# Tuning a minibinder against TATA-box-binding protein

A phenylalanine on a loop is the landmark of this site on TATA-box-binding protein. It sits beside a sheet of strands that mixes hydrophobic, polar and charged side chains. All structures and binding outcomes here are computed, and none was measured in an experiment.

Target sequence: MSEMEKITIENIVASTSLAEHLDLSKIALALEGSEYEPEQFPGLIYRLQEPKTAVLIFRSGKVNCTGAKNLDDVKKTIDIIIDKLKKADIEVYDNPDIIVQNIVAVYDLESNLNLTDIAMSLGLENVEYEPEQFPGLVYRVEEPKVVLLLFGSGKVVCTGAKEENEIEQAVIKVKKDLQKVGLI

Starting minibinder, 89 residues: MKLERKYVREVIKKLEAEFPELFDENFIEGVEEAVMNSGGIVESKDDLLWKLLKAVGGDNSEKGKLLVKFADKFFDLLKEKYKEVKAAQ

The predicted pose of the binder on its target:
């Protein structure tokens, strides 16, 4: 079973640009159920149920997709928004580039971890463990550039990835490092 | 406890002034969805912290420490809001 099959993607944040400028008041009238309260938040919020995502639209033309659990749902969300805006006669780009900003994923090492021993064995360079401040051990991976949060239960949170394979590579690296020092 | 989305969002916004470094343009929606993905149910401070870590993560140890402090106060304010709403019913 590949490591990727045991990784659960919990959230993808992605961004795109749909125009150089967008009239959010006009969009609020066109997108039924949207929320636009500019004194409280500068963006317009539109939530989709299928796929289950949220879209943040800004006057600059920037659009963020949050809450997606796979890349196909990011693309579907953006395509749905483009279609809805075009049907309301709002001019937007047809095939904007979508940039993944962050992927948050969870992995289970299936082994309890002694975080103090890990911190002492792996050294201080890329490991931070301050249990009075944060219950997890922070393990920085430079290649790919991501952060792993290790917990005593064996649960791992991977954040900062921009591609799914970066999560798998980071999980493989931490497992190798822990095996090398006999801690898993 | 179980809270409606509007109350969850209200409580998040009360904490912005104390935790400005956390509140980028995606934070409020990310935290709100972290709670609402379980129907607005928050069982404990640890449960809430885990939900937040899965939703917004931490990209460094300082953000992780801030998120722990945020989760602690967020839970207390959610509990206060929950009691307030129940008392009004």
């Amino acid at each position: 079973m590949s490591e990727m099959e045991k990784i659960t993607i919990e959230n993808i944040v992605a961004s795109t640009s749909l125009a150089e400028h967008l009239d959010l008041s006009k969009i609020a009238l066109a997108l039924e159920g949207s929320e636009y309260e500019p004194e409280q938040f500068p963006g317009l919020i539109y939530r989709l149920q299928e796929p289950k995502t949220a879209v943040l639209i800004f006057r600059s033309g920037k659009v963020n997709c949050t809450g997606a659990k796979n890349l196909d749902d990011v693309k579907k969300t953006i395509d749905i928004i483009i279609d809805k805006l075009k049907k309301a006669d709002i001019e937007v780009y047809d095939n904007p580039d979508i940039i993944v900003q962050n992927i948050v994923a969870v992995y289970d090492l299936e082994s309890n971890l002694n975080l103090t021993d890990i911190a002492m064995s792996l050294g201080l360079e890329n490991v931070e463990y301050e249990p009075e401040q944060f219950p997890g051990l922070v393990y920085r991976v430079e290649e790919p550039k991501v952060v792993l949060l290790l917990f005593g239960s064996g649960k791992v949170v991977c954040t900062g990835a921009k591609e799914e394979n970066e999560i798998e590579q980071a999980v493989i690296k931490v497992k190798k490092d822990l095996q090398k020092v006999g801690l898993i | 406890m179980k809270l409606e989305r509007k109350y969850v969002r209200e409580v998040i916004k009360k904490l912005e002034a104390e935790f400005p470094e956390l509140f980028d343009e995606n934070f409020i929606e990310g935290v709100e969805e972290a709670v609402m993905n379980s129907g607005g149910i928050v069982e404990s401070k640890d449960d809430l912290l885990w939900k937040l870590l899965k939703a917004v993560g931490g990209d460094n140890s300082e953000k992780g420490k801030l998120l722990v402090k945020f989760a602690d106060k967020f839970f207390d304010l959610l509990k206060e809001k929950y009691k307030e709403v129940k008392a009004a019913q």

Each mutant is built on the best design so far, called the template, and compared with it. Edited residues always belong to the binder.

## 1. E33W

Glu33, on helix 2, forms salt bridges with the target's Arg47 and Lys52. The mutant is predicted to bind more weakly and has no reliable pose. Tryptophan probably costs the charge pairing while adding bulk beside these basic residues.

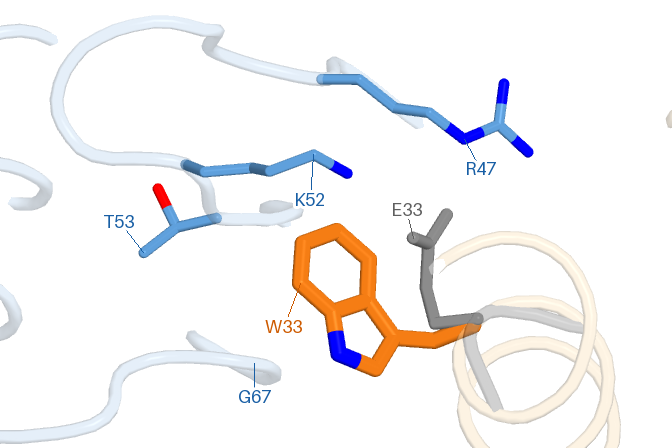
E33W laid onto the template's pose, with the old side chain gray, the new one orange and target residues, including Arg47 and Lys52, blue. Throughout, dashed lines are the polar contacts of just the one model drawn; some don't hold up in repeat predictions, and the text doesn't count them.

## 2. N26I

Asn26, on helix 2, hydrogen-bonds to the target's Asn64 and rests against Thr66. The modelled interface deteriorates. The binder's placement becomes uncertain, plausibly because isoleucine's side chain cannot make that hydrogen bond.

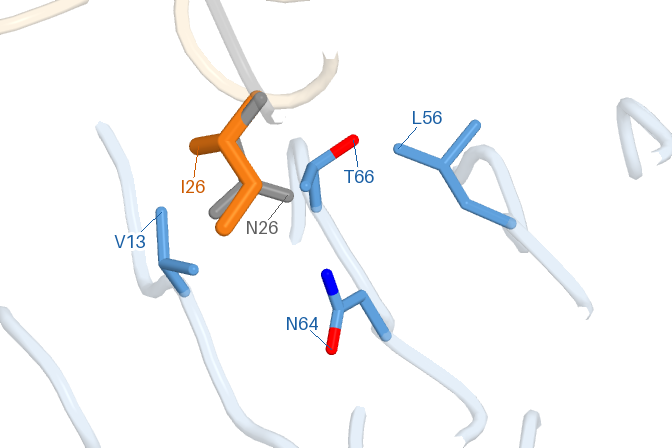
N26I laid onto the template's pose, near target Asn64 and Thr66.

## 3. K13Q

Lys13, on helix 1, donates a hydrogen bond to the target's Gln40. The edit is predicted to strengthen binding and enters the template. Gln13 only grazes Gln40, so the contacts do not explain the gain.

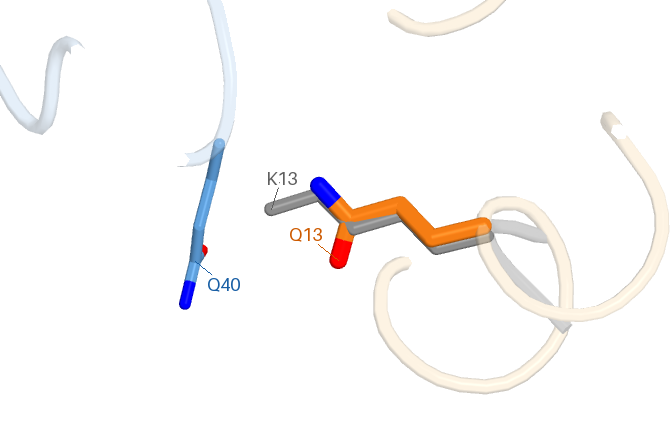
K13Q beside target Gln40.

## 4. E32D, L53A, V68A

Glu32 on helix 2 pairs with the target's Arg47. Leu53 on helix 3 lies against target Phe134 and Phe151, and Val68 on helix 4 also meets Phe134. This mutant is far inferior by the score and cannot be placed reliably. Trimming hydrophobic side chains around Phe134 is a likely cause, though the shorter acid may contribute.

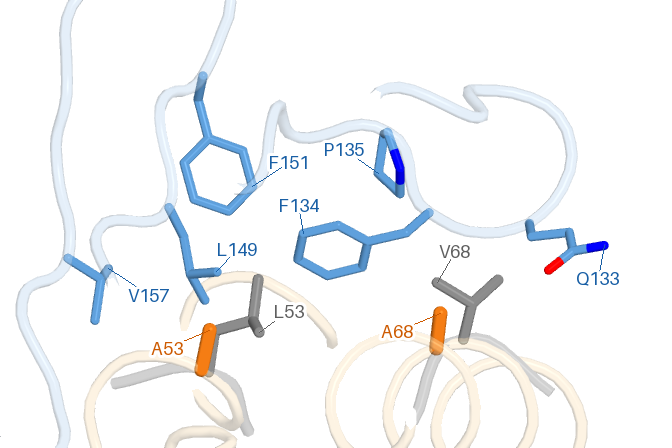
L53A and V68A around target Phe134, Pro135 and Phe151.

## 5. R9D, E25P, K54T, S61A

Arg9 on helix 1 sits near the target's Arg47, while loop residue Glu25 engages target Phe58, Lys62 and Asn64. Lys54 on helix 3 touches target Glu10 and Val106, and Ser61 on helix 4 hydrogen-bonds to target Glu128. Together the edits are predicted to weaken binding greatly. No dependable pose emerges, perhaps because polar contacts are removed from separate parts of the interface at once.

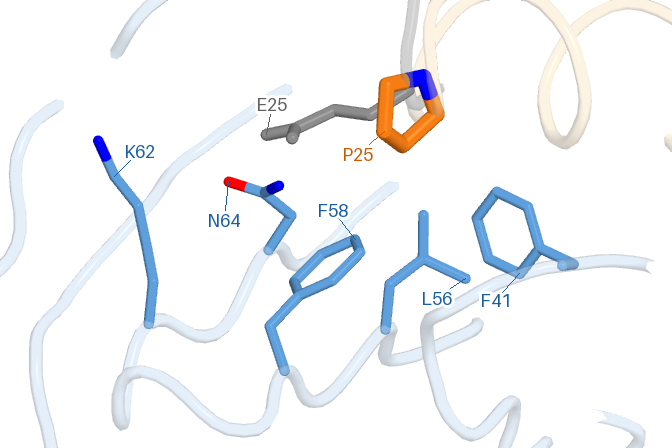
E25P near target Phe58, Lys62 and Asn64.

## 6. L53F

Leu53 nestles against the target's Phe134 and Phe151. With this edit alone, the modelled interface deteriorates sharply and the pose becomes unclear. Phenylalanine is still hydrophobic, so shape is the likely problem: a rigid ring may not fit where leucine does.

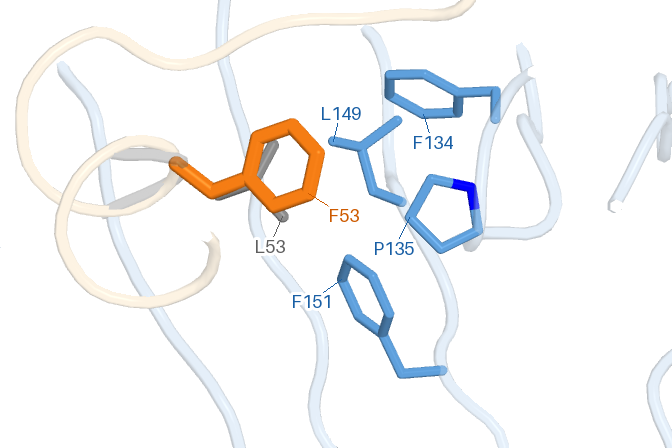
L53F beside target Phe134 and Phe151.

## 7. R5D, E32Y, G57Y, G64Y

Arg5 on helix 1 leans on the target's Arg47, which is also Glu32's salt-bridge partner. Loop residue Gly57 skims target Val104 and Thr159, and Gly64 on helix 4 skims Phe134. The mutant is predicted to bind much more weakly, with no settled pose. Tyrosines may crowd the spaces beside the glycines, but the loss of Glu32's charge could matter too.

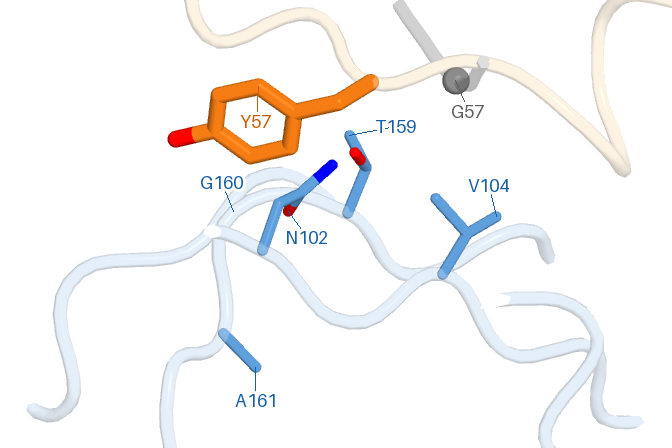
G57Y laid onto the template's pose, near target Asn102, Val104 and Thr159.

## 8. E25K, E29P

Glu25 pairs with the target's Lys62, while Glu29 on helix 2 pairs with target Arg47 and touches Ala54. By the score, the result is far inferior, and its placement is unreliable. Lysine would face a like charge and proline tends to disrupt a helix, so either could be responsible.

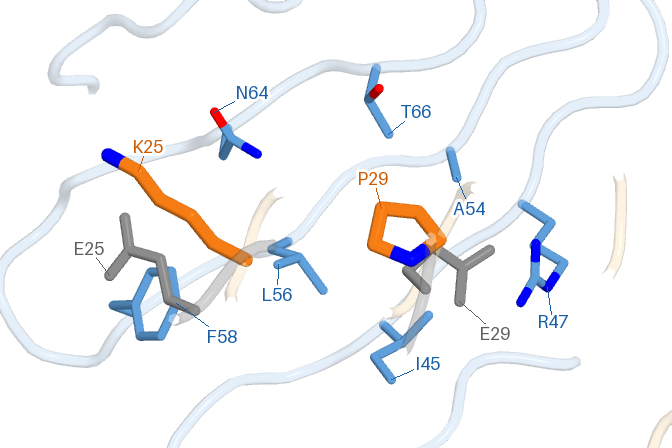
E25K and E29P near target Arg47, Ala54 and Phe58.

## 9. G64A

Gly64 makes only glancing contact with the target's Phe134. The alanine mutant is predicted to bind more tightly and becomes the template. Ala64 now sits against the ring, suggesting that its methyl group fills a small gap. Alanine also favors a helix more than glycine does.

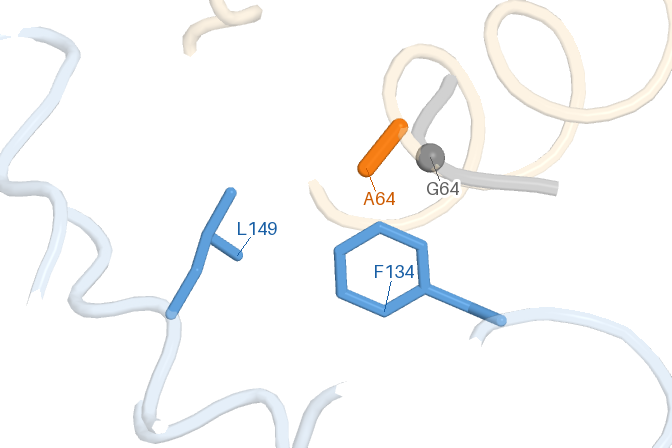
G64A beside target Phe134 and Leu149.

## 10. E29F, N37M, L49F, A55L

On helix 2, Glu29 contacts the target's Arg47, Ala54 and Leu56, and Asn37 brushes Lys52. On helix 3, Leu49 meets target Pro135, and Ala55 makes a backbone hydrogen bond to Asn11. The modelled interface deteriorates badly. Every replacement is larger, so crowding is plausible, but there is no trustworthy pose to show where.

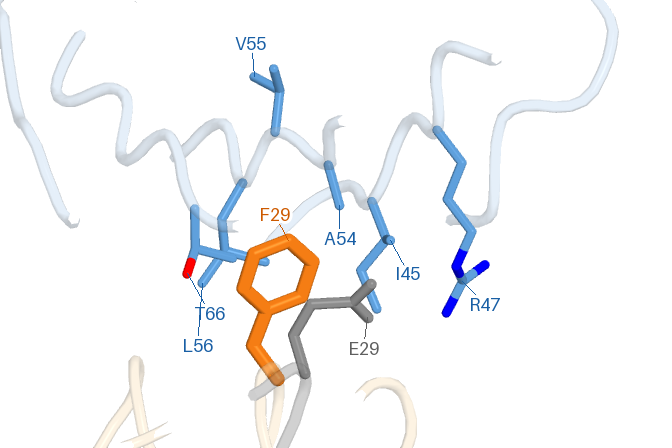
E29F among target Ile45, Arg47, Ala54 and Leu56.

## 11. R9T, N26Q, E29L

In this template Arg9 pairs with the target's Glu35, Asn26 hydrogen-bonds to its Asn64, and Glu29 pairs with its Arg47. These edits are predicted to weaken binding substantially, and the pose is left unresolved. Losing the salt bridges may hurt, as may lengthening the amide at position 26.

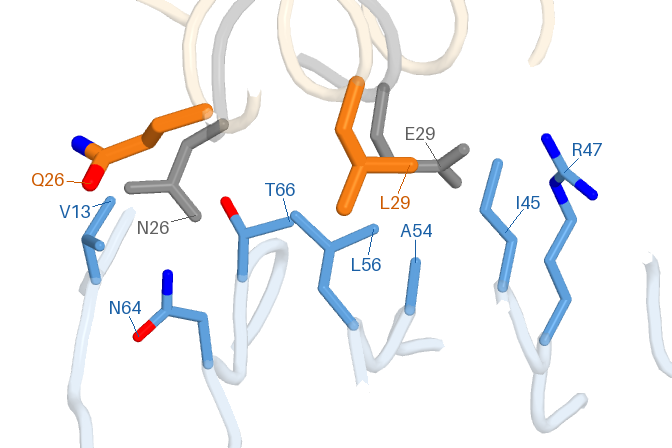
E29L and N26Q near target Arg47, Leu56 and Asn64.

## 12. Q13K, E29V, E33D, V68K

Gln13 grazes the target's Gln40, and Val68 lies on its Phe134. Glu29 and Glu33 both pair with target Arg47, with Glu33 also reaching Lys52. The mutant is predicted to bind much more tightly, and all four edits carry forward.

Val29 settles against the target's Ile45 and Leu56, while Asp33 keeps the bridge to Arg47 but not to Lys52. Lys68 lies on target Pro135, and Lys13 hydrogen-bonds to the backbone of Gln40. The binder's Ser61 and Lys65 also gain packing against target Glu128 and Glu130, respectively. Valine may suit the hydrophobic strand surface while neighboring acids satisfy Arg47, although no edit is isolated here.

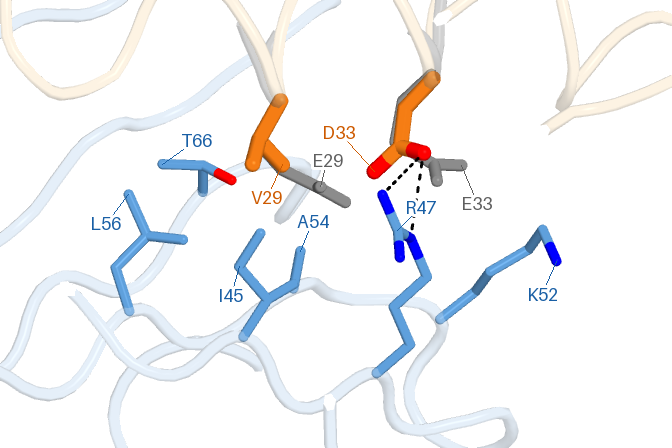
E29V and E33D near target Ile45, Arg47, Lys52 and Leu56.

## 13. R5V, V29A, D59L

Arg5 leans on the target's Arg47, Val29 covers its Ile45 and Leu56, and loop residue Asp59 just reaches its Val147 and Thr159. This combination is far inferior by the score. Val5 has no lasting contact, and Ala29 and Leu59 touch the target only lightly. The binder's Ile28 picks up target Phe41, but Lys13 loses its hydrogen bond and Glu32 approaches the like-charged target Glu35. Lost packing at position 29 is one likely contributor.

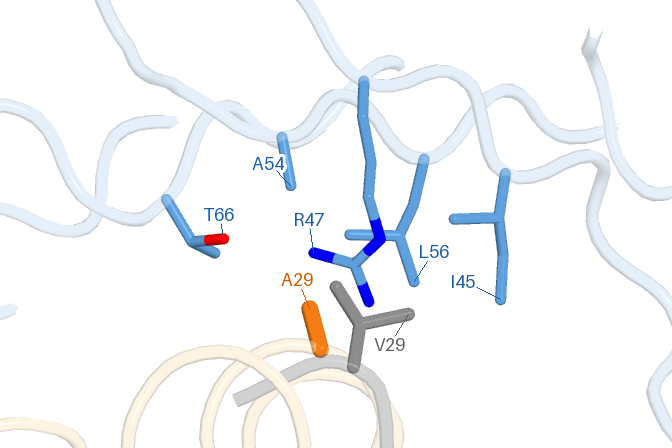
V29A near target Ile45, Ala54 and Leu56.

## 14. R9Y

Arg9 pairs with the target's Glu35 but also lies near its positive Arg47. Predicted binding is essentially unchanged, so the template keeps arginine. Tyr9 merely brushes target Gln40 and Phe41. Removing an attraction and a repulsion together may roughly cancel out.

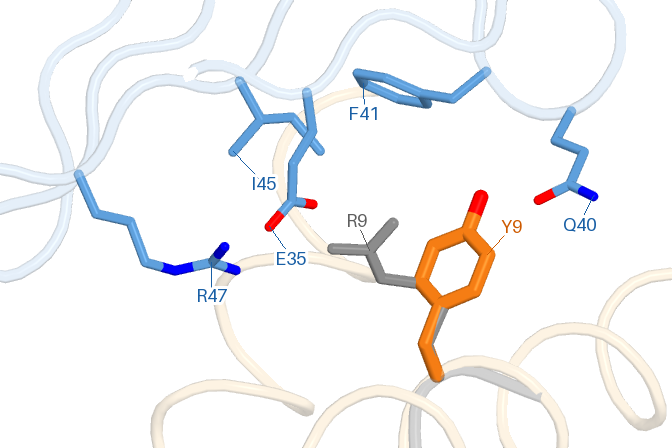
R9Y near target Glu35, Gln40, Phe41 and Arg47.

## 15. L53K, A55T, S61Y

Leu53 contacts the target's Phe134 and Phe151, Ala55 bonds to its Asn11, and Ser61 bonds to its Glu128 while touching Val138. The modelled interface deteriorates markedly. Lys53 keeps Phe134 but loses Phe151, and Thr55 retains the backbone bond. Tyr61 trades the Glu128 hydrogen bond for one to the backbone of target Glu130, against which the binder's Lys65 no longer packs. A charge placed among aromatic rings is a reasonable suspect, though not a proven one.

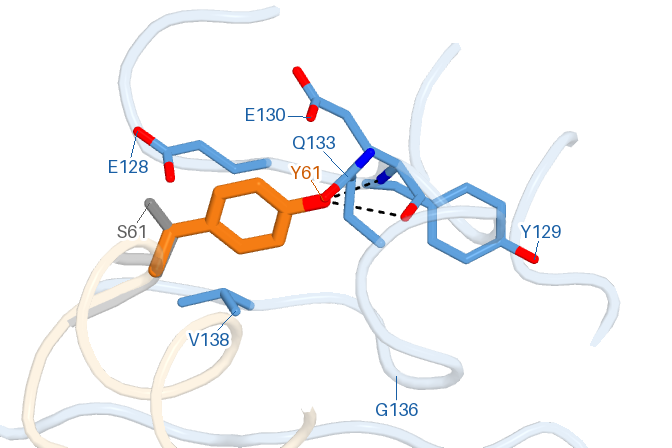
S61Y near target Glu128, Glu130 and Val138.

## 16. K13I

Lys13 hydrogen-bonds to the backbone of the target's Gln40. The mutant is about level by the score and is not carried forward. Ile13 rests against Gln40 instead, which suggests that the hydrogen bond is dispensable.

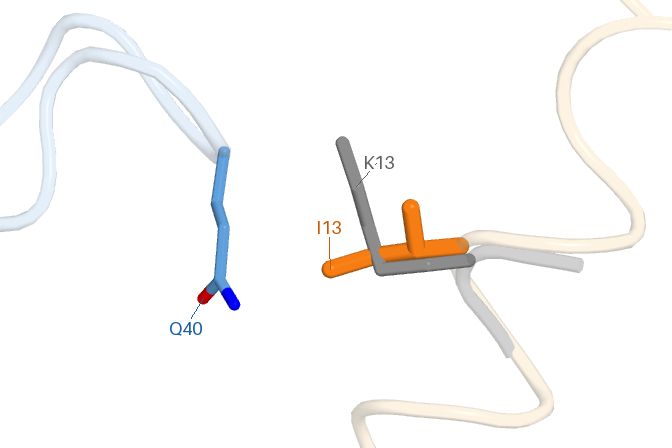
K13I beside target Gln40.

## 17. G30I, G57P

Gly30 on helix 2 has no consistent target contact, and Gly57 skims the target's Val104 and Thr159. The modelled interface improves, and both edits join the template. Ile30 reaches target Thr66, while Pro57 lies against Val13, Asn102 and Val104. The binder's Gly58 gains a backbone hydrogen bond to Thr159, although Lys13 loses its own bond. Either new side chain may help by covering sheet surface that glycine left open.

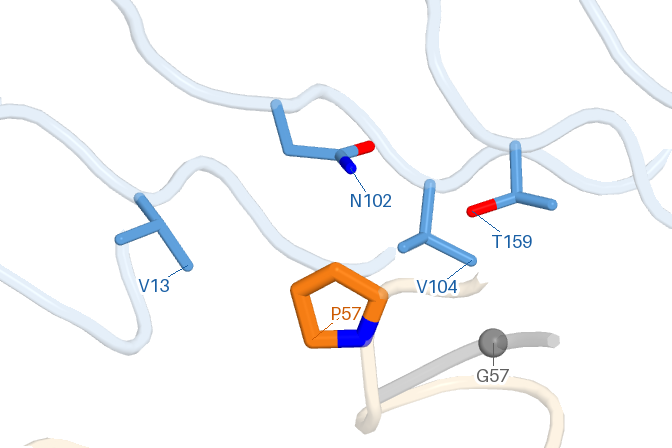
G57P against target Val13, Asn102, Val104 and Thr159.

## 18. K13T, P57K, G58L

Lys13 now only grazes the target's Gln40. Pro57 covers target Val13, Asn102 and Val104, and Gly58 bonds to Thr159. The edits are predicted to strengthen binding and are kept. Thr13 makes no persistent contact, Lys57 lies along target Asn102 and Gly160, and Leu58 preserves the backbone bond. The binder's Glu32 also comes close to target Glu35, a like charge. These contacts offer no clear reason for the gain.

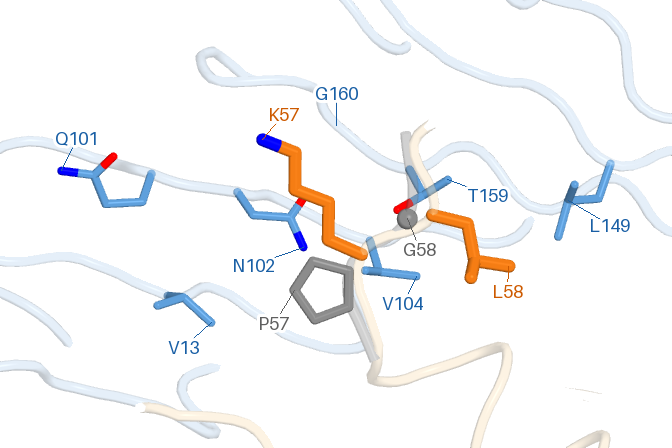
P57K and G58L near target Asn102, Thr159 and Gly160.

## The resulting design

Mutant 18 is the best overall and is predicted to bind much more tightly than the start. It carries K13T, E29V, G30I, E33D, G57K, G58L, G64A and V68K.

Final sequence: MKLERKYVREVITKLEAEFPELFDENFIVIVEDAVMNSGGIVESKDDLLWKLLKAVKLDNSEKAKLLKKFADKFFDLLKEKYKEVKAAQ

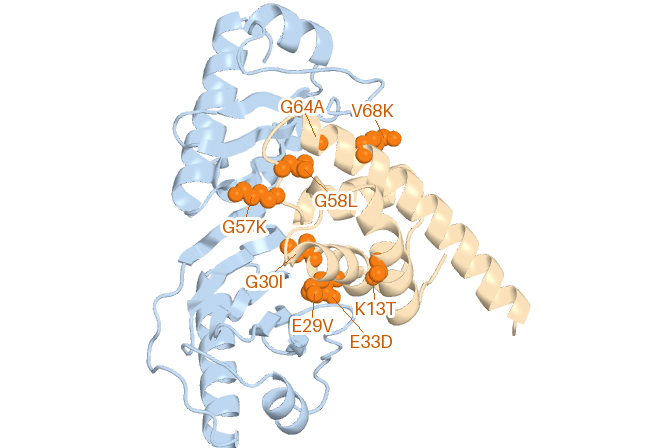
The final complex, with the target pale blue, the binder pale orange and side chains that differ from the start as orange spheres.

## What this target wants

Around the target's Phe134 and Phe151, the predictions favor closely sized hydrophobic residues: leucine at binder position 53 and alanine at 64, both supported by single edits. The binder's Leu49 and Lys68 cover target Pro135. Its Trp50, never varied, spans target Val106, Phe151, Lys155 and Val157.

In and beside helix 2, they favor an acid at 33 facing the target's Arg47 and a hydrogen-bonding asparagine at 26 facing Asn64. Combined edits give less direct support for acids at 25 and 32, valine at 29 over target Ile45 and Leu56, and isoleucine at 30 over Thr66. The binder loop at 57 and 58 accepts quite different side chains while keeping its backbone bond to target Thr159, and position 13 is also permissive.

The predictions disfavor a ring at 53 and hydrophobic replacements for the polar residues at 26 and 33. More tentatively, they argue against alanine or lysine at 53, tyrosine at 57 or 64, and proline at 25 or 29.